# Side-chain swaps in a minibinder against a nucleotidyltransferase family protein

The starting design was an 86-residue helical minibinder, modelled with its first and third helices lying against a nucleotidyltransferase family protein from Gammaproteobacteria.

Target sequence: MKLKLITLIKSVPELVETAKECSSLGIPDYYIAGGAITQVIWNHLEERPLLDRVKDFDIVYFDSRATHSEEWYEAELNQRLNHSIKIDVKNQATIHSWYPKKFGCSIPAYDRVEQGIDSWLSAFAIGFHLDKQGQIGIYAPYGLEDAFERKVKPNKIAMTETSYNKMTKSFKARWPSINVEAWETDAEVNSH

Starting design: SEEDDKKLEKKLDDFFKDFHSGKYKTPKEVYDKLVEVFKDFDWKEYKEAFKFPLEVAFKLRGFFDEKDDREDYIEKKMKELDEAMS

Here is the predicted structure of the unmutated complex.
Amino acid sequence: MKLKLITLIKSVPELVETAKECSSLGIPDYYIAGGAITQVIWNHLEERPLLDRVKDFDIVYFDSRATHSEEWYEAELNQRLNHSIKIDVKNQATIHSWYPKKFGCSIPAYDRVEQGIDSWLSAFAIGFHLDKQGQIGIYAPYGLEDAFERKVKPNKIAMTETSYNKMTKSFKARWPSINVEAWETDAEVNSH
Amino acid sequence: SEEDDKKLEKKLDDFFKDFHSGKYKTPKEVYDKLVEVFKDFDWKEYKEAFKFPLEVAFKLRGFFDEKDDREDYIEKKMKELDEAMS
Repeated sequence: MKLKLITLIKSVPELVETAKECSSLGIPDYYIAGGAITQVIWNHLEERPLLDRVKDFDIVYFDSRATHSEEWYEAELNQRLNHSIKIDVKNQATIHSWYPKKFGCSIPAYDRVEQGIDSWLSAFAIGFHLDKQGQIGIYAPYGLEDAFERKVKPNKIAMTETSYNKMTKSFKARWPSINVEAWETDAEVNSH
Repeated sequence: SEEDDKKLEKKLDDFFKDFHSGKYKTPKEVYDKLVEVFKDFDWKEYKEAFKFPLEVAFKLRGFFDEKDDREDYIEKKMKELDEAMS
């Protein structure tokens, strides 16, 4: 699975360029992560152009000093990049200060960028970066199987049922072949 | 192995750079280059890792009008490689 993902990433010049510019800017502990990675996989599986219906690239990073703002990094990347995919940059060191207001639940203060990725749905908890040798490093704490099998299931750590249902309804409309697990499984419902 | 996976990643990076630059113009040129990329790797362990970039490259370039023709070409080449590597 890991080599398959690396192959897909290498085949998408926009992803490779974005990673190279993130490294060039020295964005601390960055990953290009989440929905866009999984959407490239789903587009491949559905025989679509790899960036079809991909709206943005999410970049997560970790800087407890907040040396630069998220907006500064977005502006610098937009100046350097030759593609038009929207860039969304989020410092995981500061997400706990605004997340509850936007999503209606609390999250802990993180110590590492990976902890932010750990809180995502298993199908989307996938990130990559370029290491010091310019090679792809992948972080996938729940593996890659759910993404390649088009399985979407909840992660109740940092998400509400309302947010899950809204997000998965949007993904199902765009990728009808995905299998969305209900927030409450039949086993959980039947245990009462 | 993890060391072999890193070596292959570097070679695949070089392959896709050349591929996107337009260096390979036919299905045979893509196939022959990927065979060269994988020649030093254990075929039994890496044959699915070979099949995937071949499929991706063919899709990106649209070498085949029909999905079935693309799949037939790939399966024929995989059979030839299985026999040659056995």

Binder helix 1 ran along the target's N-terminal helix and reached the strand carrying Q135 and I136. Helix 3 covered target T7, L8 and H44, while basic side chains from helices 3 and 4 gathered around target E47. All structures and effects on binding described here were predicted, not measured in a laboratory.

1. The first mutant combined H to N at position 20 with K to V at position 59. H20 had touched target S11 and P13, while K59 had hydrogen-bonded to target H44 and formed a salt bridge with E47. The pair scored far below the start, which remained the working design. No reliable pose emerged. Valine cannot replace lysine's polar bonds, although either swap could have been responsible.

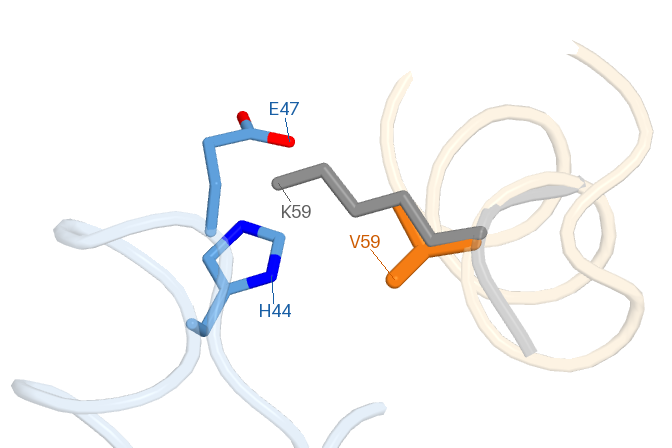
K to V at position 59, overlaid on the earlier pose near target H44 and E47, with the old side chain gray, the new one orange and target residues blue. Dashes in these pictures mark polar contacts in a single prediction; a bond that most other predictions lack is treated as absent in the text.

2. A to E at position 49 lengthened a helix 3 side chain that had only grazed target L3. Predicted binding was essentially unchanged, and the swap was not kept. The glutamate rested against L3, but this extra contact apparently added little.

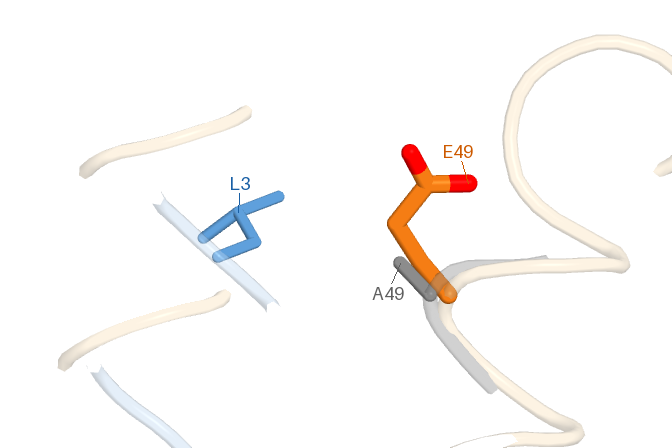
A to E at position 49, beside target L3.

3. K to R at position 6 and K to Y at position 11 accompanied a repeat of A to E at position 49. K6 had made a backbone hydrogen bond with target Q135, K11 had no lasting contact, and A49 had brushed target L3. The calculation strongly favored this mutant, which became the working design. R6 kept the backbone bond and added a salt bridge to target D131, hydrogen bonds to Q133 and Q135, and packing against Q135. Y11 stayed off the interface, E49 met target L3, and binder E9 gained a salt bridge to target K10. Arginine's capacity to bond several partners was the likeliest explanation, though this mutant did not isolate it.

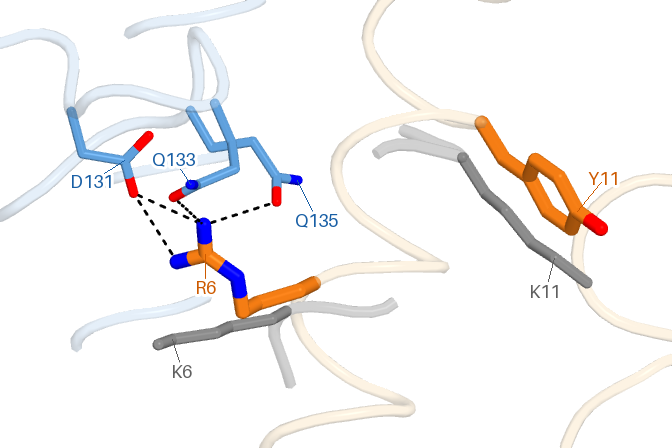
K to R at position 6 and K to Y at position 11, with target D131, Q133 and Q135.

4. D to T at position 13 was paired with D to P at position 42. D13 had formed a salt bridge with target K10, whereas D42 lay in a loop without steady target contact. The pair was predicted to strengthen binding and was carried forward. T13 lay against target K10 and hydrogen-bonded to it, P42 remained uninvolved, and binder K17 no longer sat close to target K20. Reduced repulsion or a stiffer loop may have outweighed the lost salt bridge.

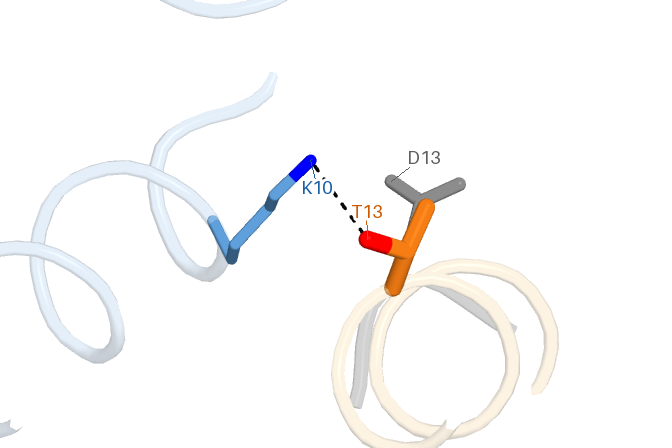
D to T at position 13, beside target K10.

5. K to Q at position 10 of the binder replaced a lysine that had leaned on target Q135. The mutant scored below the working design and was dropped. Glutamine scarcely reached Q135, a loss that probably mattered more than a contact gained between binder H20 and target S11.

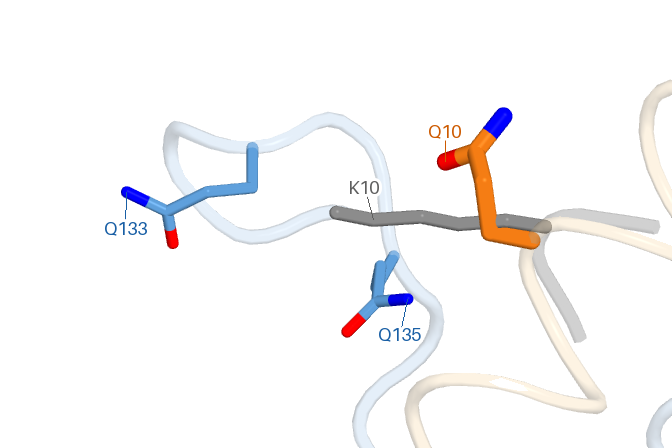
K to Q at binder position 10, with target Q133 and Q135.

6. In helix 4, K to L at position 67 altered a residue resting against target E47. The calculation strongly disfavored it. Leucine hardly touched E47, suggesting that this acidic site preferred a long, positive neighbor.

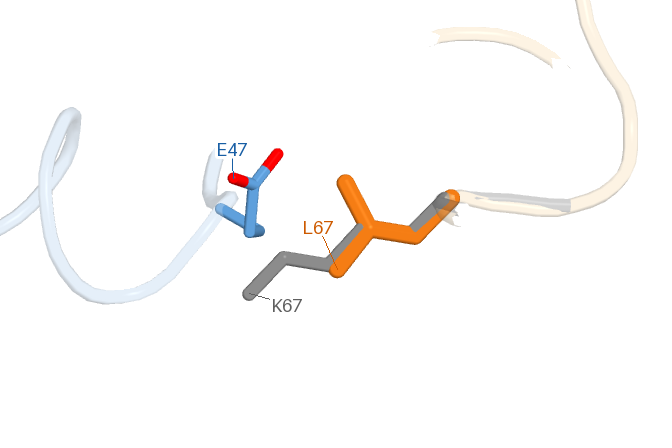
K to L at position 67, beside target E47.

7. F to S at position 52 exchanged a ring nestled among target K4, T7, L8 and H44 for a small polar group. The swap was predicted to weaken binding greatly. The binder could not be placed with confidence, plausibly because serine left this site between two target helices unfilled.

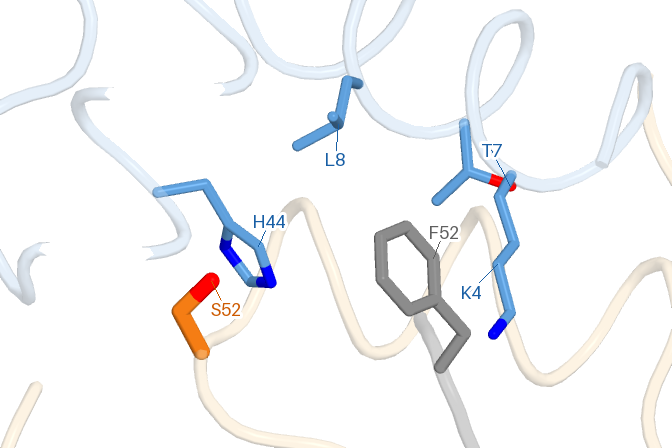
F to S at position 52, overlaid on the earlier pose with target K4, T7, L8 and H44.

8. F to I at position 16 changed the helix 1 residue that lay across target T7, K10 and S11. This mutant fell far below the working design in the calculation and gave no dependable pose. Hydrophobicity alone seemed insufficient, perhaps because branched isoleucine could not cover the surface as a flat ring did.

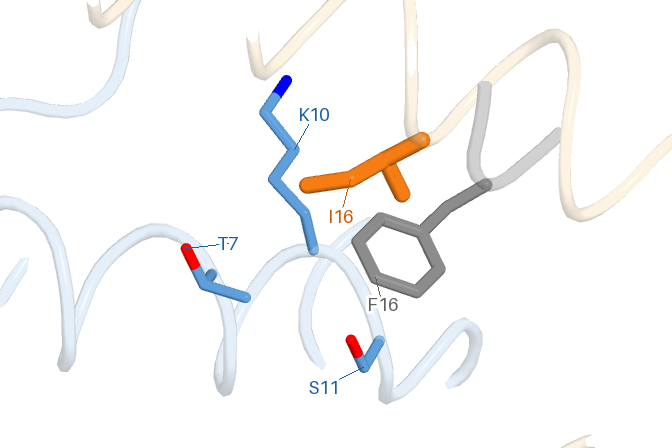
F to I at position 16, with target T7, K10 and S11.

9. L to M at position 60 came with R to H at position 70. L60 had contacted target L50, and R70 had formed a salt bridge with target E47. The pair was heavily disfavored by the calculation, and its placement was uncertain. A shorter, mostly neutral histidine would probably lose the bridge, but the methionine's share was unknown.

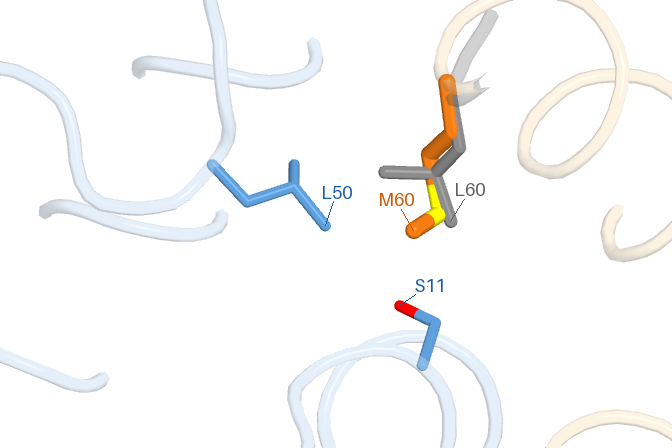
L to M at position 60, overlaid on the earlier pose with target S11 and L50.

10. This mutant joined F to Y at position 16, F to D at position 52 and V to Y at position 56. Both phenylalanines had covered the target's N-terminal helix around T7, and V56 had touched target L8. Predicted binding weakened sharply, with no trustworthy pose. Burying a charge at position 52 or crowding the interface with tyrosines could each have contributed.

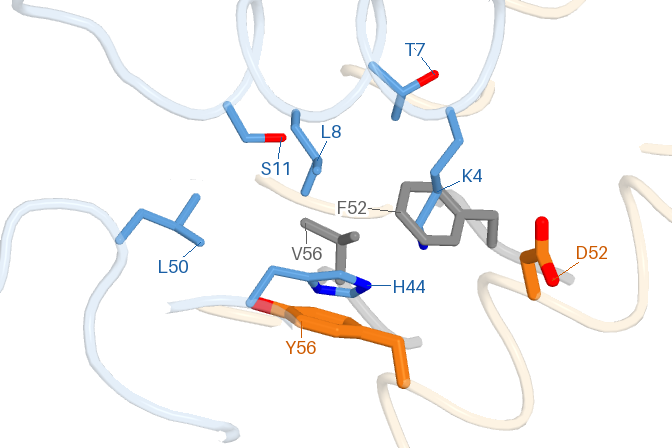
F to D at position 52 and V to Y at position 56, with target K4, T7, L8, S11, H44 and L50.

11. R to I at position 6 replaced the arginine bonded to target D131, Q133 and Q135. It scored far below the working design. Isoleucine still touched Q135 but made none of those bonds, supporting the inference that arginine's polar network mattered in mutant 3.

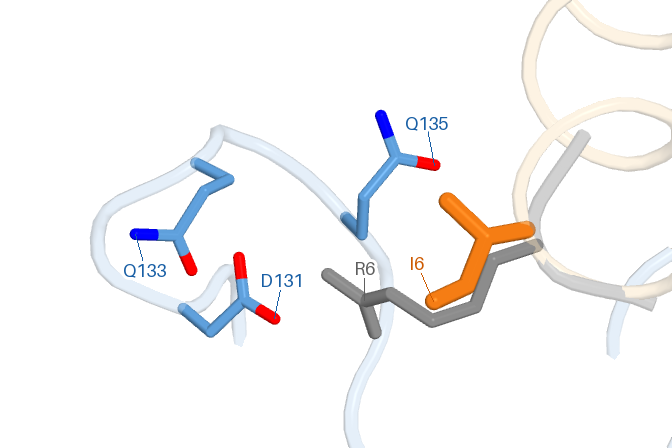
R to I at position 6, with target D131, Q133 and Q135.

12. R to N at position 6, H to S at position 20 and K to M at position 59 were made together. On the target, R6 had engaged D131, Q133 and Q135, H20 had met S11 and P13, and K59 had held H44 and E47. The calculation strongly disfavored the combination and settled on no clear pose. Removing two positive charges that faced acidic residues was a plausible cause, though the swaps were not separated.

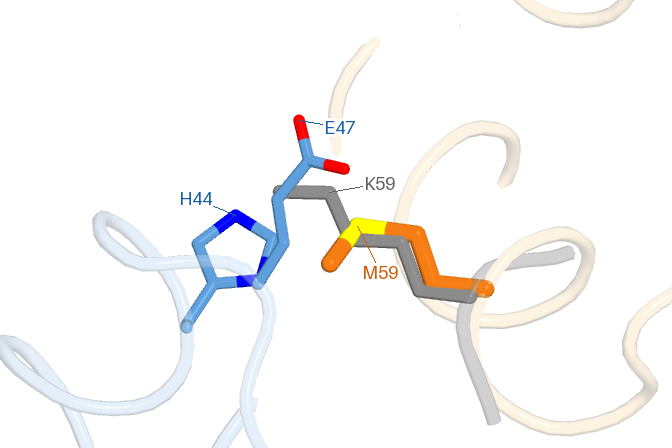
K to M at position 59, with target H44 and E47.

13. P to V at position 53 changed a helix 3 residue lying against target T7. The swap was predicted to strengthen binding greatly and entered the working design. Valine kept that contact, while binder E49 gained hydrogen bonds to target T7 and the backbone of K4. Proline lacks the amide hydrogen used in helical bonding, so replacing it may have let the helix settle and repositioned E49.

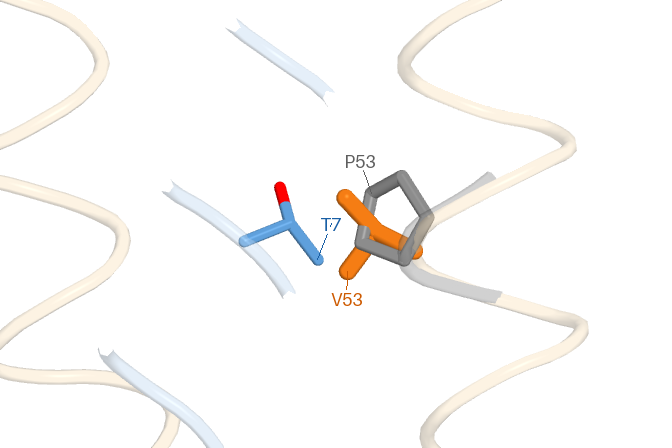
P to V at position 53, beside target T7.

14. F to S at position 16 was combined with V to T at position 56. F16 had spanned target T7, K10 and S11, and V56 had touched target T7 and L8. The mutant scored far below the new working design. S16 only grazed target K10, T56 lost target L8, and binder R6 and E9 each lost a polar bond. New contacts from binder H20 and L60 apparently could not offset the diminished nonpolar packing.

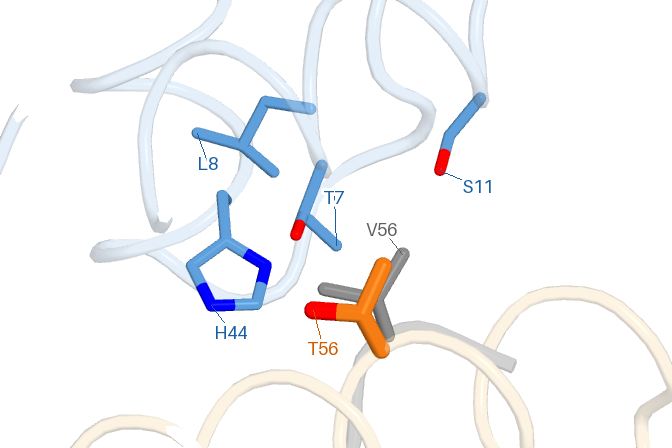
V to T at position 56, with target T7, L8, S11 and H44.

15. E to Q at position 9 accompanied L to I at position 60. E9 had sat among target I6, K10, Q135 and I136, forming a salt bridge with K10 and a hydrogen bond to the I136 backbone; L60 had touched target L50. The pair scored about level with the working design and was not adopted. Q9 retained everything but the salt bridge, I60 also reached target S11, and binder T13 lost its packing against target K10. These changes may have been minor or may have cancelled.

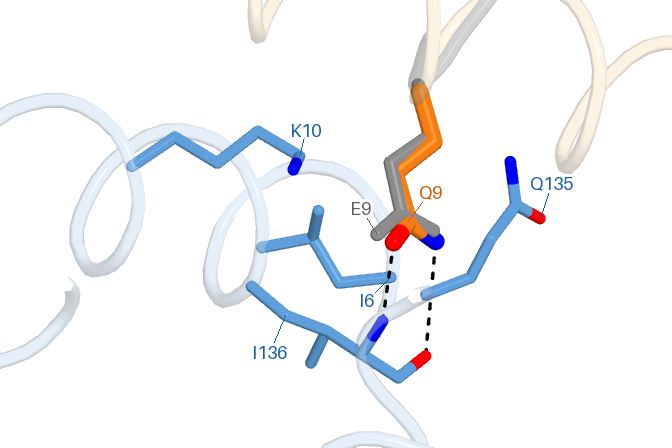
E to Q at position 9, with target I6, K10, Q135 and I136.

The best design overall was mutant 13, which carried R6, Y11, T13, P42, E49 and V53. It scored far above the start, and its interface was predicted with confidence.

Final design: SEEDDRKLEKYLTDFFKDFHSGKYKTPKEVYDKLVEVFKDFPWKEYKEEFKFVLEVAFKLRGFFDEKDDREDYIEKKMKELDEAMS

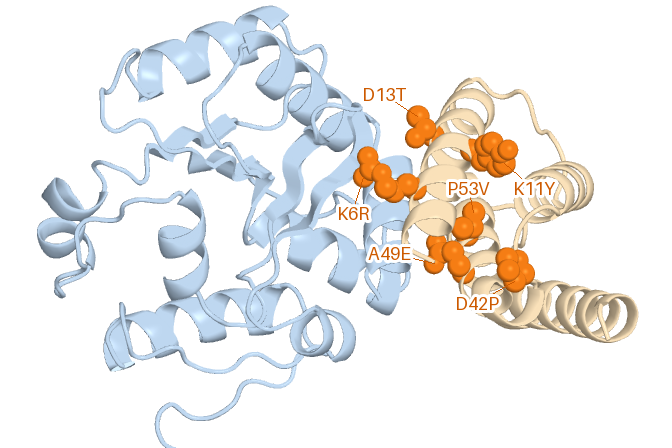
The final complex, with the target pale blue, the binder pale orange and side chains that differ from the start as orange spheres.

Against this target, the predictions favored a nonpolar center on the N-terminal helix, built from binder F16 and F52 with valines at positions 53 and 56. Around it they favored long, positive side chains: R6 facing target D131 and Q135, binder K10 beside Q135, and K59, K67 and R70 around target E47, although positions 56, 59 and 70 were changed only alongside others. Neutral polar residues appeared acceptable at positions 9 and 13, and E49 made its hydrogen bonds once valine occupied position 53. The calculations argued against proline at that position, against shrinking either phenylalanine, and against removing positive charge opposite target D131 or E47.